# Mutating a nanobody against a DUF2218 domain

An arginine on one of the target's helices stood out at this site, met by acidic, polar and aromatic side chains of the starting nanobody. The target was a DUF2218 domain-containing protein from Alphaproteobacteria. All structures and outcomes here were computed, and none was confirmed by experiment.

Target sequence: MPASVARVAMEQPRRYLGQLCRHFAHRLPVTLAETSGSIAFPAGTCALAAEGDVLALRIEAADPAALPGLEDVVARHLLRFAFRDPPEVSWAREAG

Starting nanobody: QVQLVESGGGLAKPGGSLRLSCVATGTVDFIVFMGWYRQAPGKDRELVAEITLDGRAEYADSVKGRFTISRDDAKNAVYLQMSDLKSEDTAVYYCNIEILYLDPYSVSAYDYWGQGTRVTVSS

Backbone model:
């Protein structure tokens, strides 16, 4: 399955994981645990994991053409929540 | 297409109050963020306040305790109650709304901006 991954170095990755998940849960199916979560967009899914001082993100979509939009939506909201100290988000595509 | 209509700006004296309003019309799907930015002459545009769908608000340090942001999702509207106004609050205030378009084969996000409403605070 086409996938895109980012490992985001930041302070408080569990806080932002929770914030992202609760934010989207208003409209989308979300699972949320203490250090992990998932967001089900119509076009694909985003899995989130808090690992020390890294927020690990994994987007999967059946159509690789959907990856850029999903990447943008996830990254822009993370950056908006972390506006005081915005992290760098770099996506890497995995062979699908 | 989406249009933002701002109102409520004007002239105030120090210590006074104003209430800004912004209403979004058009092709509105999933409004995620609503907020207010301002730009004083010769300065960069800065965030004043923003509010998420679940009602969580964030404020610039310079306005905390004086300004209150709120949203009315039934009207696609965002408001800024400004109290204890100071000359430093003089600026053009811009409404900003982020909308997601959720489609089974794609997702997109767009920021929409109002044309601005002027607030002038002078003694």
């Amino acid at each position: 399955m086409p996938a895109s991954v980012a490992r985001v170095a930041m302070e408080q990755p569990r806080r932002y994981l929770g914030q992202l998940c609760r934010h989207f849960a208003h409209r989308l199916p979300v699972t949320l645990a203490e250090t992990s979560g998932s967001i089900a967009f119509p076009a694909g899914t985003c899995a989130l994991a808090a690992e020390g001082d890294v927020l690990a993100l994994r987007i999967e979509a059946a159509d690789p053409a959907a990856l850029p939009g999903l990447e943008d939506v996830v990254a822009r909201h993370l950056l908006r929540f972390a506006f005081r100290d915005p992290p760098e988000v770099s996506w890497a595509r995995e062979a699908g | 297409q989406v249009q933002l209509v701002e109102s409520g700006g004007g002239l105030a004296k120090p210590g006074g109050s104003l209430r800004l309003s912004c209403v979004a019309t058009g092709t509105v799907d999933f409004i995620v963020f609503m907020g207010w930015y301002r730009q004083a002459p010769g300065k960069d545009r800065e965030l004043v306040a923003e509010i998420t769908l679940d009602g969580r608000a964030e404020y610039a340090d310079s306005v905390k305790g004086r300004f209150t942001i709120s949203r009315d999702d039934a009207k696609n509207a965002v408001y800024l109650q400004m109290s204890d106004l100071k000359s430093e609050d003089t600026a053009v205030y811009y409404c900003n709304i982020e909308i997601l378009y959720l489609d089974p084969y794609s997702v997109s996000a767009y920021d929409y901006w109002g044309q601005g409403t002027r607030v002038t605070v002078s003694s």

Numbering ran sequentially along each chain, without an antibody scheme. Every mutation was in the nanobody, and each variant was built on and compared with the reference, meaning the best design so far.

## p.Glu50Arg

Glu50 in CDR2 formed a salt bridge with that arginine, the target's Arg80. Reversing its charge was predicted to impair binding severely. Arg50 only grazed target Arg80 and Phe83, and CDR3 lost contacts with target His77 and Arg27. Trading an attraction for a like-charge repulsion was the likely cause.

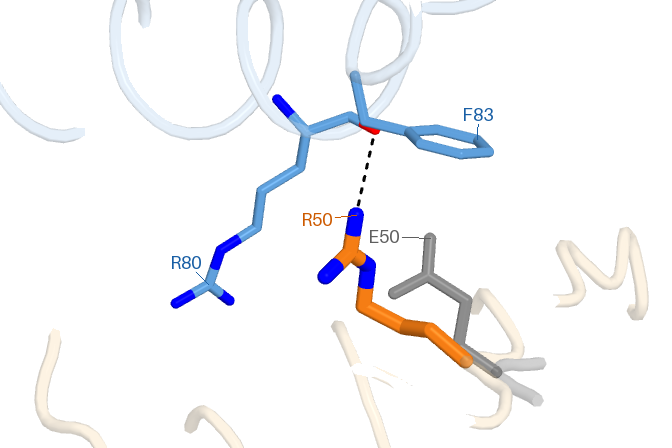
Close-up of p.Glu50Arg with target Arg80 and Phe83, showing the old side chain in gray, the new one in orange and target residues in blue. The close-ups each come from a single predicted structure, whose polar contacts are dashed; the description keeps to bonds found in a majority of the models.

## p.Phe30Tyr + p.Asn96Asp

Phe30 in CDR1 lay against target Arg27, and Asn96 in CDR3 hydrogen-bonded to target Arg80. The pair was expected to hurt binding. Tyr30 kept its contact and Asp96 made a salt bridge with Arg80, while the nanobody's Leu100 left target His77. The new bridge may not have repaid the cost of burying another charge, but the mutations were not tested separately.

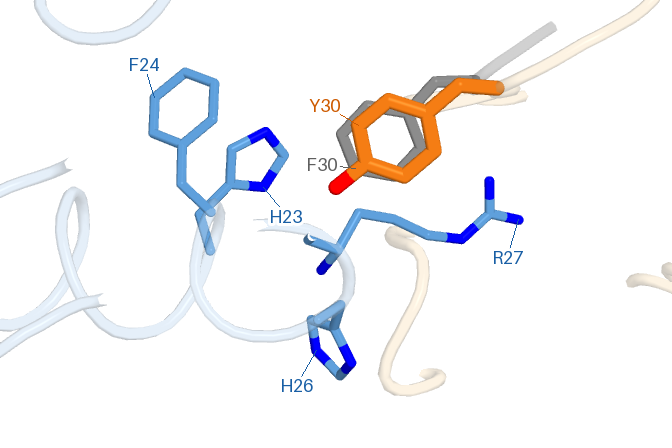
Close-up of p.Phe30Tyr with target His23, Phe24, His26 and Arg27.

## p.Ser108Leu

Ser108 in CDR3 just brushed target Val73. Leucine here was predicted to impair binding. It found no lasting partner, and although the nanobody's Leu47 reached target Phe83, Leu100 and Leu102 lost target His77 and Arg27, respectively. The added bulk may have shifted the loop.

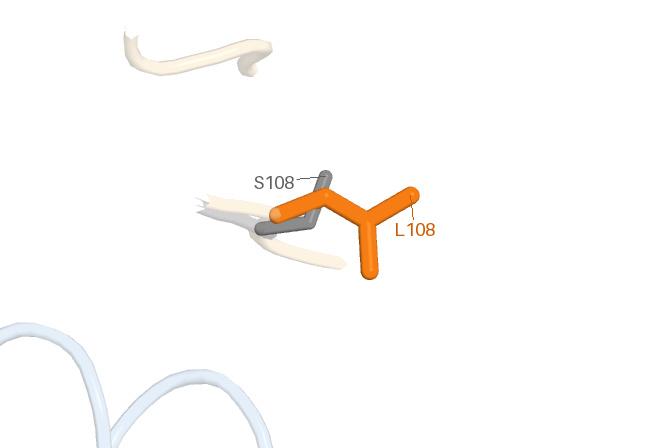
Close-up of p.Ser108Leu, with no target residue near enough to be drawn.

## p.Phe33Tyr + p.Ser106Asp

Phe33 in CDR1 nestled among target His23, His77, Arg80 and Phe81, while Ser106 in CDR3 skimmed target Ala43. Together the mutations were expected to hurt binding. Tyr33 retained only Arg80, and Asp106 stayed as marginal as the serine. This suggested that the pocket had little room for a hydroxyl, though the aspartate could have contributed.

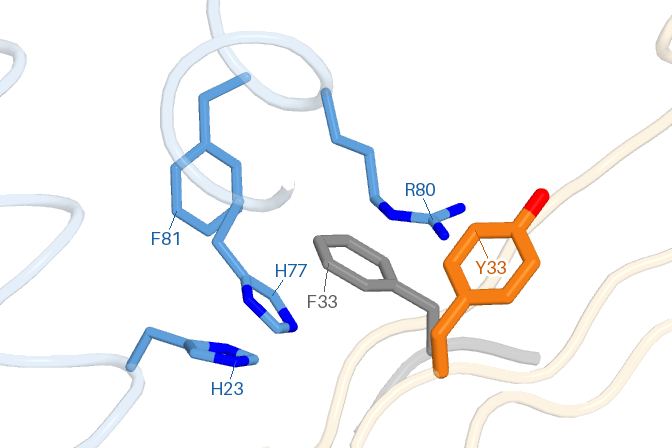
Close-up of p.Phe33Tyr with target His23, His77, Arg80 and Phe81.

## p.Phe33Tyr + p.Asn96Ile

Here the same replacement of the pocket-filling Phe33 was joined by one of Asn96, a hydrogen-bond partner of target Arg80. The prediction was a large impairment of binding, and the nanobody could not be placed reliably. Isoleucine cannot make that side-chain hydrogen bond, which may have compounded a poor tyrosine fit.

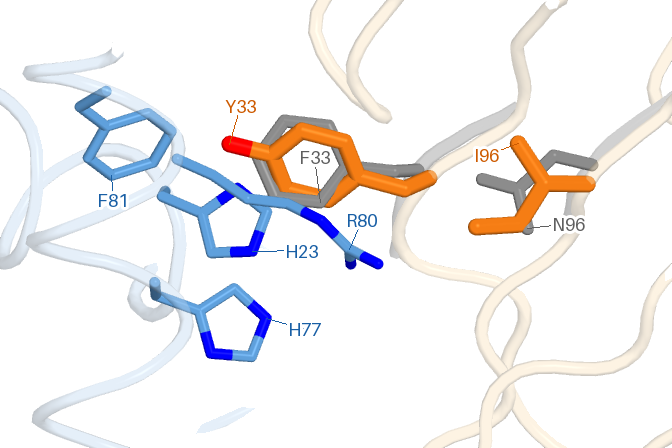
Close-up of p.Phe33Tyr + p.Asn96Ile with target His23, His77, Arg80 and Phe81.

## p.Asp111Tyr

Asp111 in CDR3 formed salt bridges with target Arg76 and Arg80. Tyrosine in its place was expected to hurt binding badly. No trustworthy arrangement of the complex emerged, probably because a bulky neutral ring could not offset the charge of these arginines.

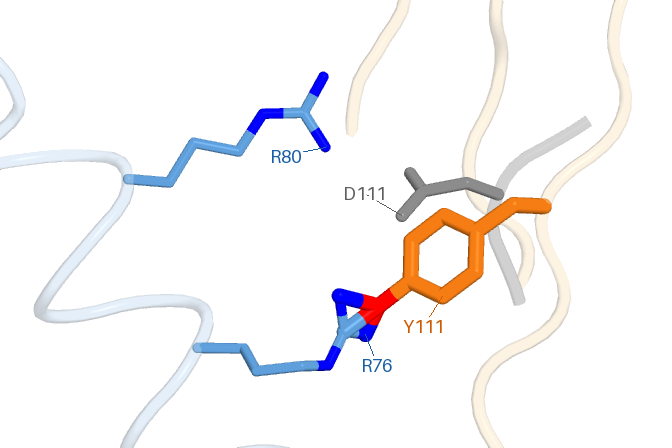
Close-up of p.Asp111Tyr with target Arg76 and Arg80.

## p.Tyr105Glu + p.Asp111Ile

Tyr105 in CDR3 lightly touched target Ala43 and Ala66, and Asp111 paired with target Arg76 and Arg80. Replacing both was predicted to impair binding sharply. The binding geometry again became uncertain. Losing the acid at 111 was a plausible cause shared with the previous variant, and the part played by Glu105 remained unknown.

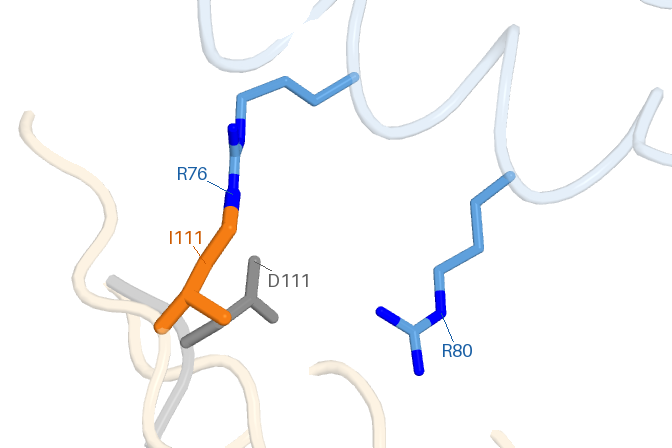
Close-up of p.Asp111Ile with target Arg76 and Arg80.

## p.Arg56Tyr + p.Ser108Leu

Arg56 in CDR2 and Ser108 in CDR3 had only faint contact with target Gln19 and Val73, respectively. This combination was expected to hurt binding. Tyr56 hydrogen-bonded to target Arg15, but Leu108 again lacked a steady partner and Leu102 again lost target Arg27. The pattern resembled p.Ser108Leu alone, so the tyrosine apparently did not make up for it.

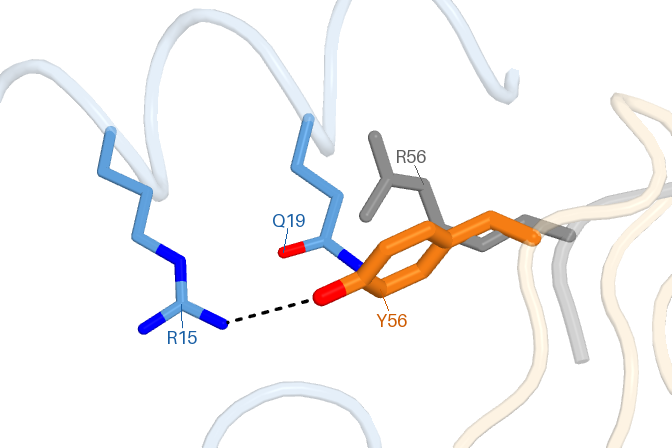
Close-up of p.Arg56Tyr with target Arg15 and Gln19.

## p.Tyr59Phe

Tyr59 in CDR2 sat at the fringe of target Arg84. Removing its hydroxyl left predicted binding essentially unchanged, and the starting design remained the reference. Phe59 hydrogen-bonded to Arg84 through its backbone, and Leu100 reached target Phe24. The hydroxyl seemed dispensable.

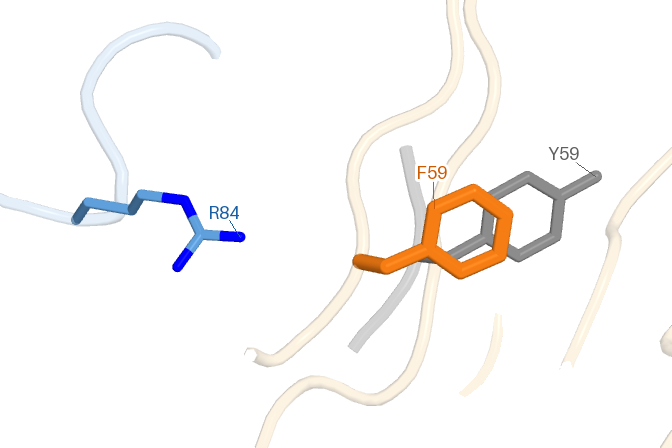
Close-up of p.Tyr59Phe with target Arg84.

## p.Glu58Arg

Glu58 in CDR2 rested against target Phe83 and formed a salt bridge with target Arg84. This charge reversal was predicted to improve binding, and the variant became the reference. Arg58 kept Phe83 but gave up the bridge, while the nanobody's Val107 traded target Gly69 for Phe41. These contacts did not readily explain the gain. Arginine can lie favorably against an aromatic ring, and the bridge in this target loop may have been worth little.

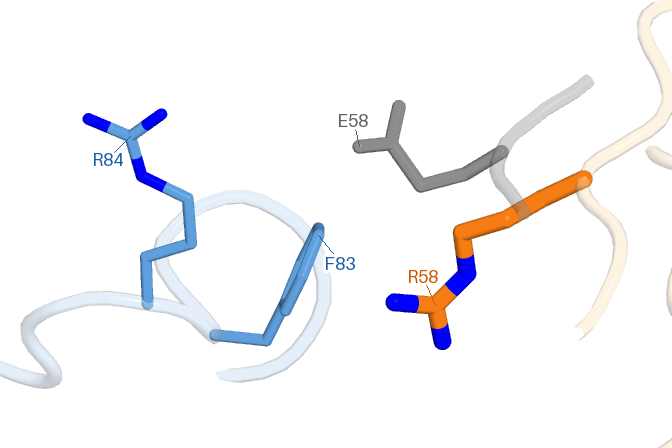
Close-up of p.Glu58Arg with target Phe83 and Arg84.

## p.Leu102Asn

In the new reference, Leu102 in CDR3 leaned on target Arg27 and Pro42. Asparagine was expected to hurt binding greatly. It held only Pro42, and the nanobody's Glu98 and Leu100 both lost packing against target His77. A polar amide was probably a poor cover for proline and the nonpolar stem of arginine.

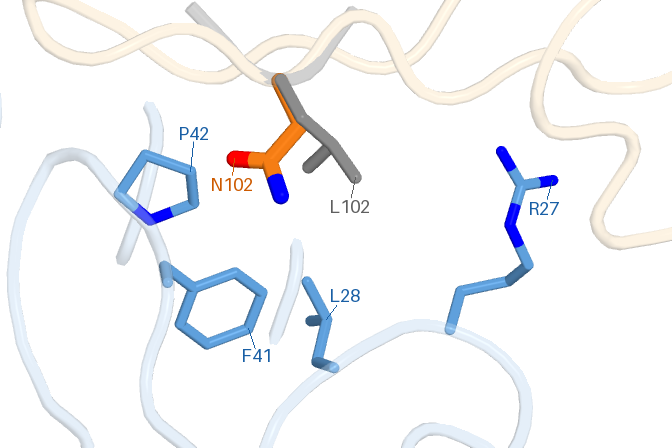
Close-up of p.Leu102Asn with target Arg27, Leu28, Phe41 and Pro42.

## p.Phe33Leu

Phe33 still occupied the pocket formed by target His23, His77, Arg80 and Phe81. With leucine there, binding was predicted to be heavily impaired. The complex had no dependable geometry. Hydrophobicity alone seemed insufficient, and together with the tyrosine variants this pointed to a need for a flat, unsubstituted ring.

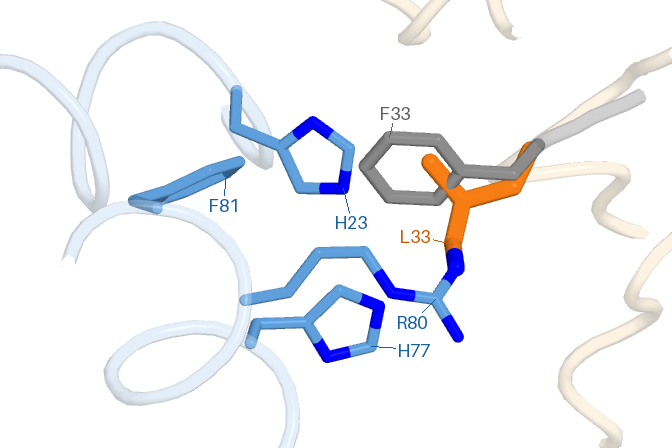
Close-up of p.Phe33Leu with target His23, His77, Arg80 and Phe81.

## p.Tyr105Gly + p.Val107Thr

In CDR3, Tyr105 grazed target Ala43 and Ala66, while Val107 sat against target Phe41, Leu70 and Val73. The two mutations were expected to help binding, and both joined Arg58 in the reference. Gly105 remained peripheral, and Thr107 kept Leu70 and Val73, so no added contact explained the gain. Glycine may have eased the loop's turn, or threonine may have suited a partly exposed position, but neither was tested alone.

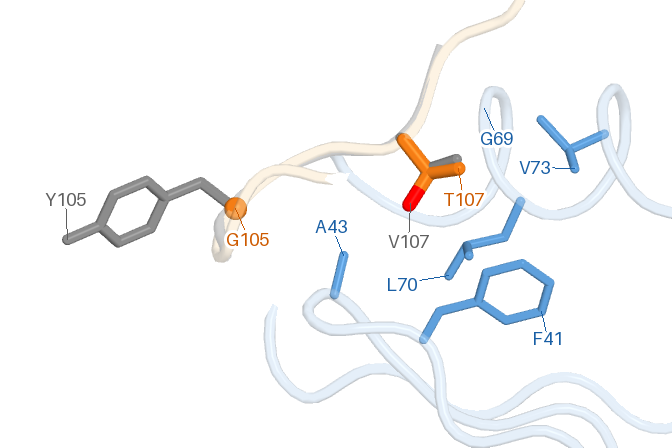
Close-up of p.Tyr105Gly + p.Val107Thr with target Phe41, Ala43, Gly69, Leu70 and Val73.

## p.Leu53Ser

Leu53 in CDR2 lay against target His26. Serine was expected neither to help nor to hurt binding appreciably, and it was not adopted. Ser53 only skirted target His23 and His26. Elsewhere, Leu100 gained target Phe24 and Glu98 lost a salt bridge to target Arg80. The leucine's contact appeared to be expendable.

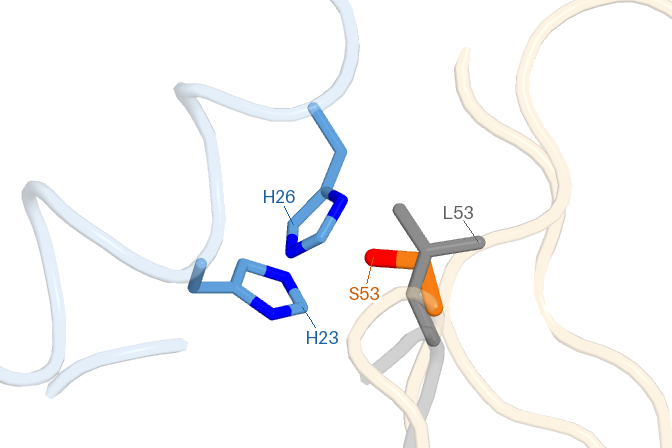
Close-up of p.Leu53Ser with target His23 and His26.

## p.Val32Ala + p.Leu53Ser

Val32 in CDR1 touched target His23, and Leu53 touched target His26. Shrinking both was predicted to improve binding, and this variant became the reference. Ala32 met target His77, and Ser53 now hydrogen-bonded to both the backbone and side chain of His23. The nanobody's Phe30 and Leu100 gained target Phe24, and Phe33 regained His23. Since serine alone had been neutral, the alanine seemed to matter, perhaps by making room for a closer fit. Whether it needed the serine was not tested.

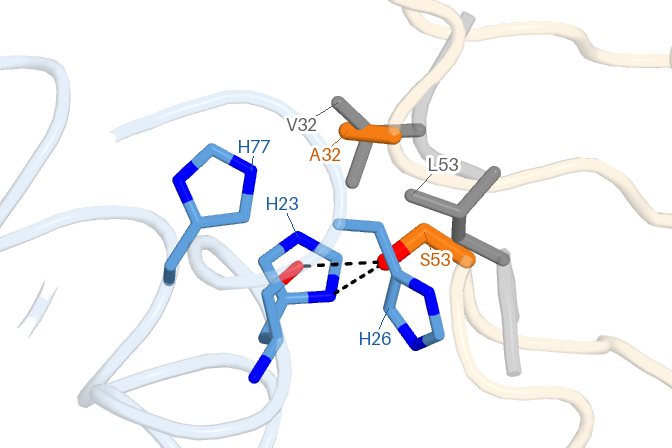
Close-up of p.Val32Ala + p.Leu53Ser with target His23, His26 and His77.

## p.Phe30Leu + p.Glu98Asp

Phe30 covered target Phe24 and Arg27. Glu98 in CDR3 formed salt bridges with target Arg76 and Arg80 and a hydrogen bond with target His77. The smaller replacements were expected to hurt binding substantially. Leu30 lost Phe24, Asp98 lost Arg80, and Leu102 came away from Arg27. The nanobody's Asn96 and Asp111 picked up Arg80, apparently without compensating. Shorter reach at either position could have been responsible.

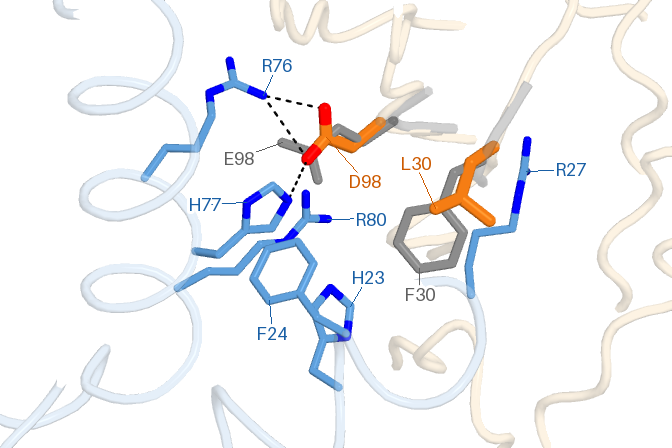
Close-up of p.Phe30Leu + p.Glu98Asp with target His23, Phe24, Arg27, Arg76, His77 and Arg80.

## The final design

The best design carried p.Val32Ala + p.Leu53Ser + p.Glu58Arg + p.Tyr105Gly + p.Val107Thr. It was predicted to bind far better than the start, with a confidently modelled interface.

Final nanobody: QVQLVESGGGLAKPGGSLRLSCVATGTVDFIAFMGWYRQAPGKDRELVAEITSDGRARYADSVKGRFTISRDDAKNAVYLQMSDLKSEDTAVYYCNIEILYLDPGSTSAYDYWGQGTRVTVSS

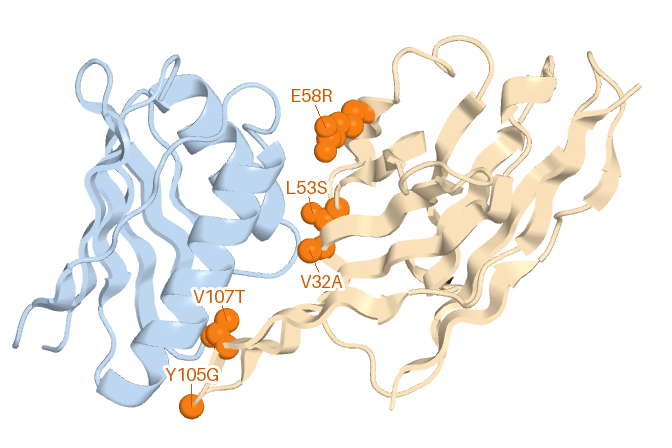
The whole final complex, with the target in pale blue, the nanobody in pale orange and side chains that differ from the start as orange spheres.

## What this target wanted from a binder

The predictions favored an aromatic anchor flanked by acids. The nanobody's Phe33 filled the pocket of target His23, His77, Arg80 and Phe81, while Glu50, Glu98 and Asp111 paired with target Arg76 or Arg80. Nonpolar side chains completed the interface, with Leu102 against target Arg27, Leu28 and Pro42, and Phe30 and Leu100 near target Phe24. The evidence was most direct for positions 33, 50, 102 and 111, each of which was mutated alone.

Around that core, the predictions favored small residues in pairs: Ala32 with Ser53 near the target's histidines, and Gly105 with Thr107 in CDR3. They also preferred arginine to glutamate at 58, beside target Phe83, so a basic site did not call for acids everywhere.

They argued against leucine and probably tyrosine at 33, a positive charge at 50, a polar amide at 102, added bulk at 108, loss of the acid at 111, and shortening 30 and 98 together. A new salt bridge or hydrogen bond did not by itself signal better predicted binding.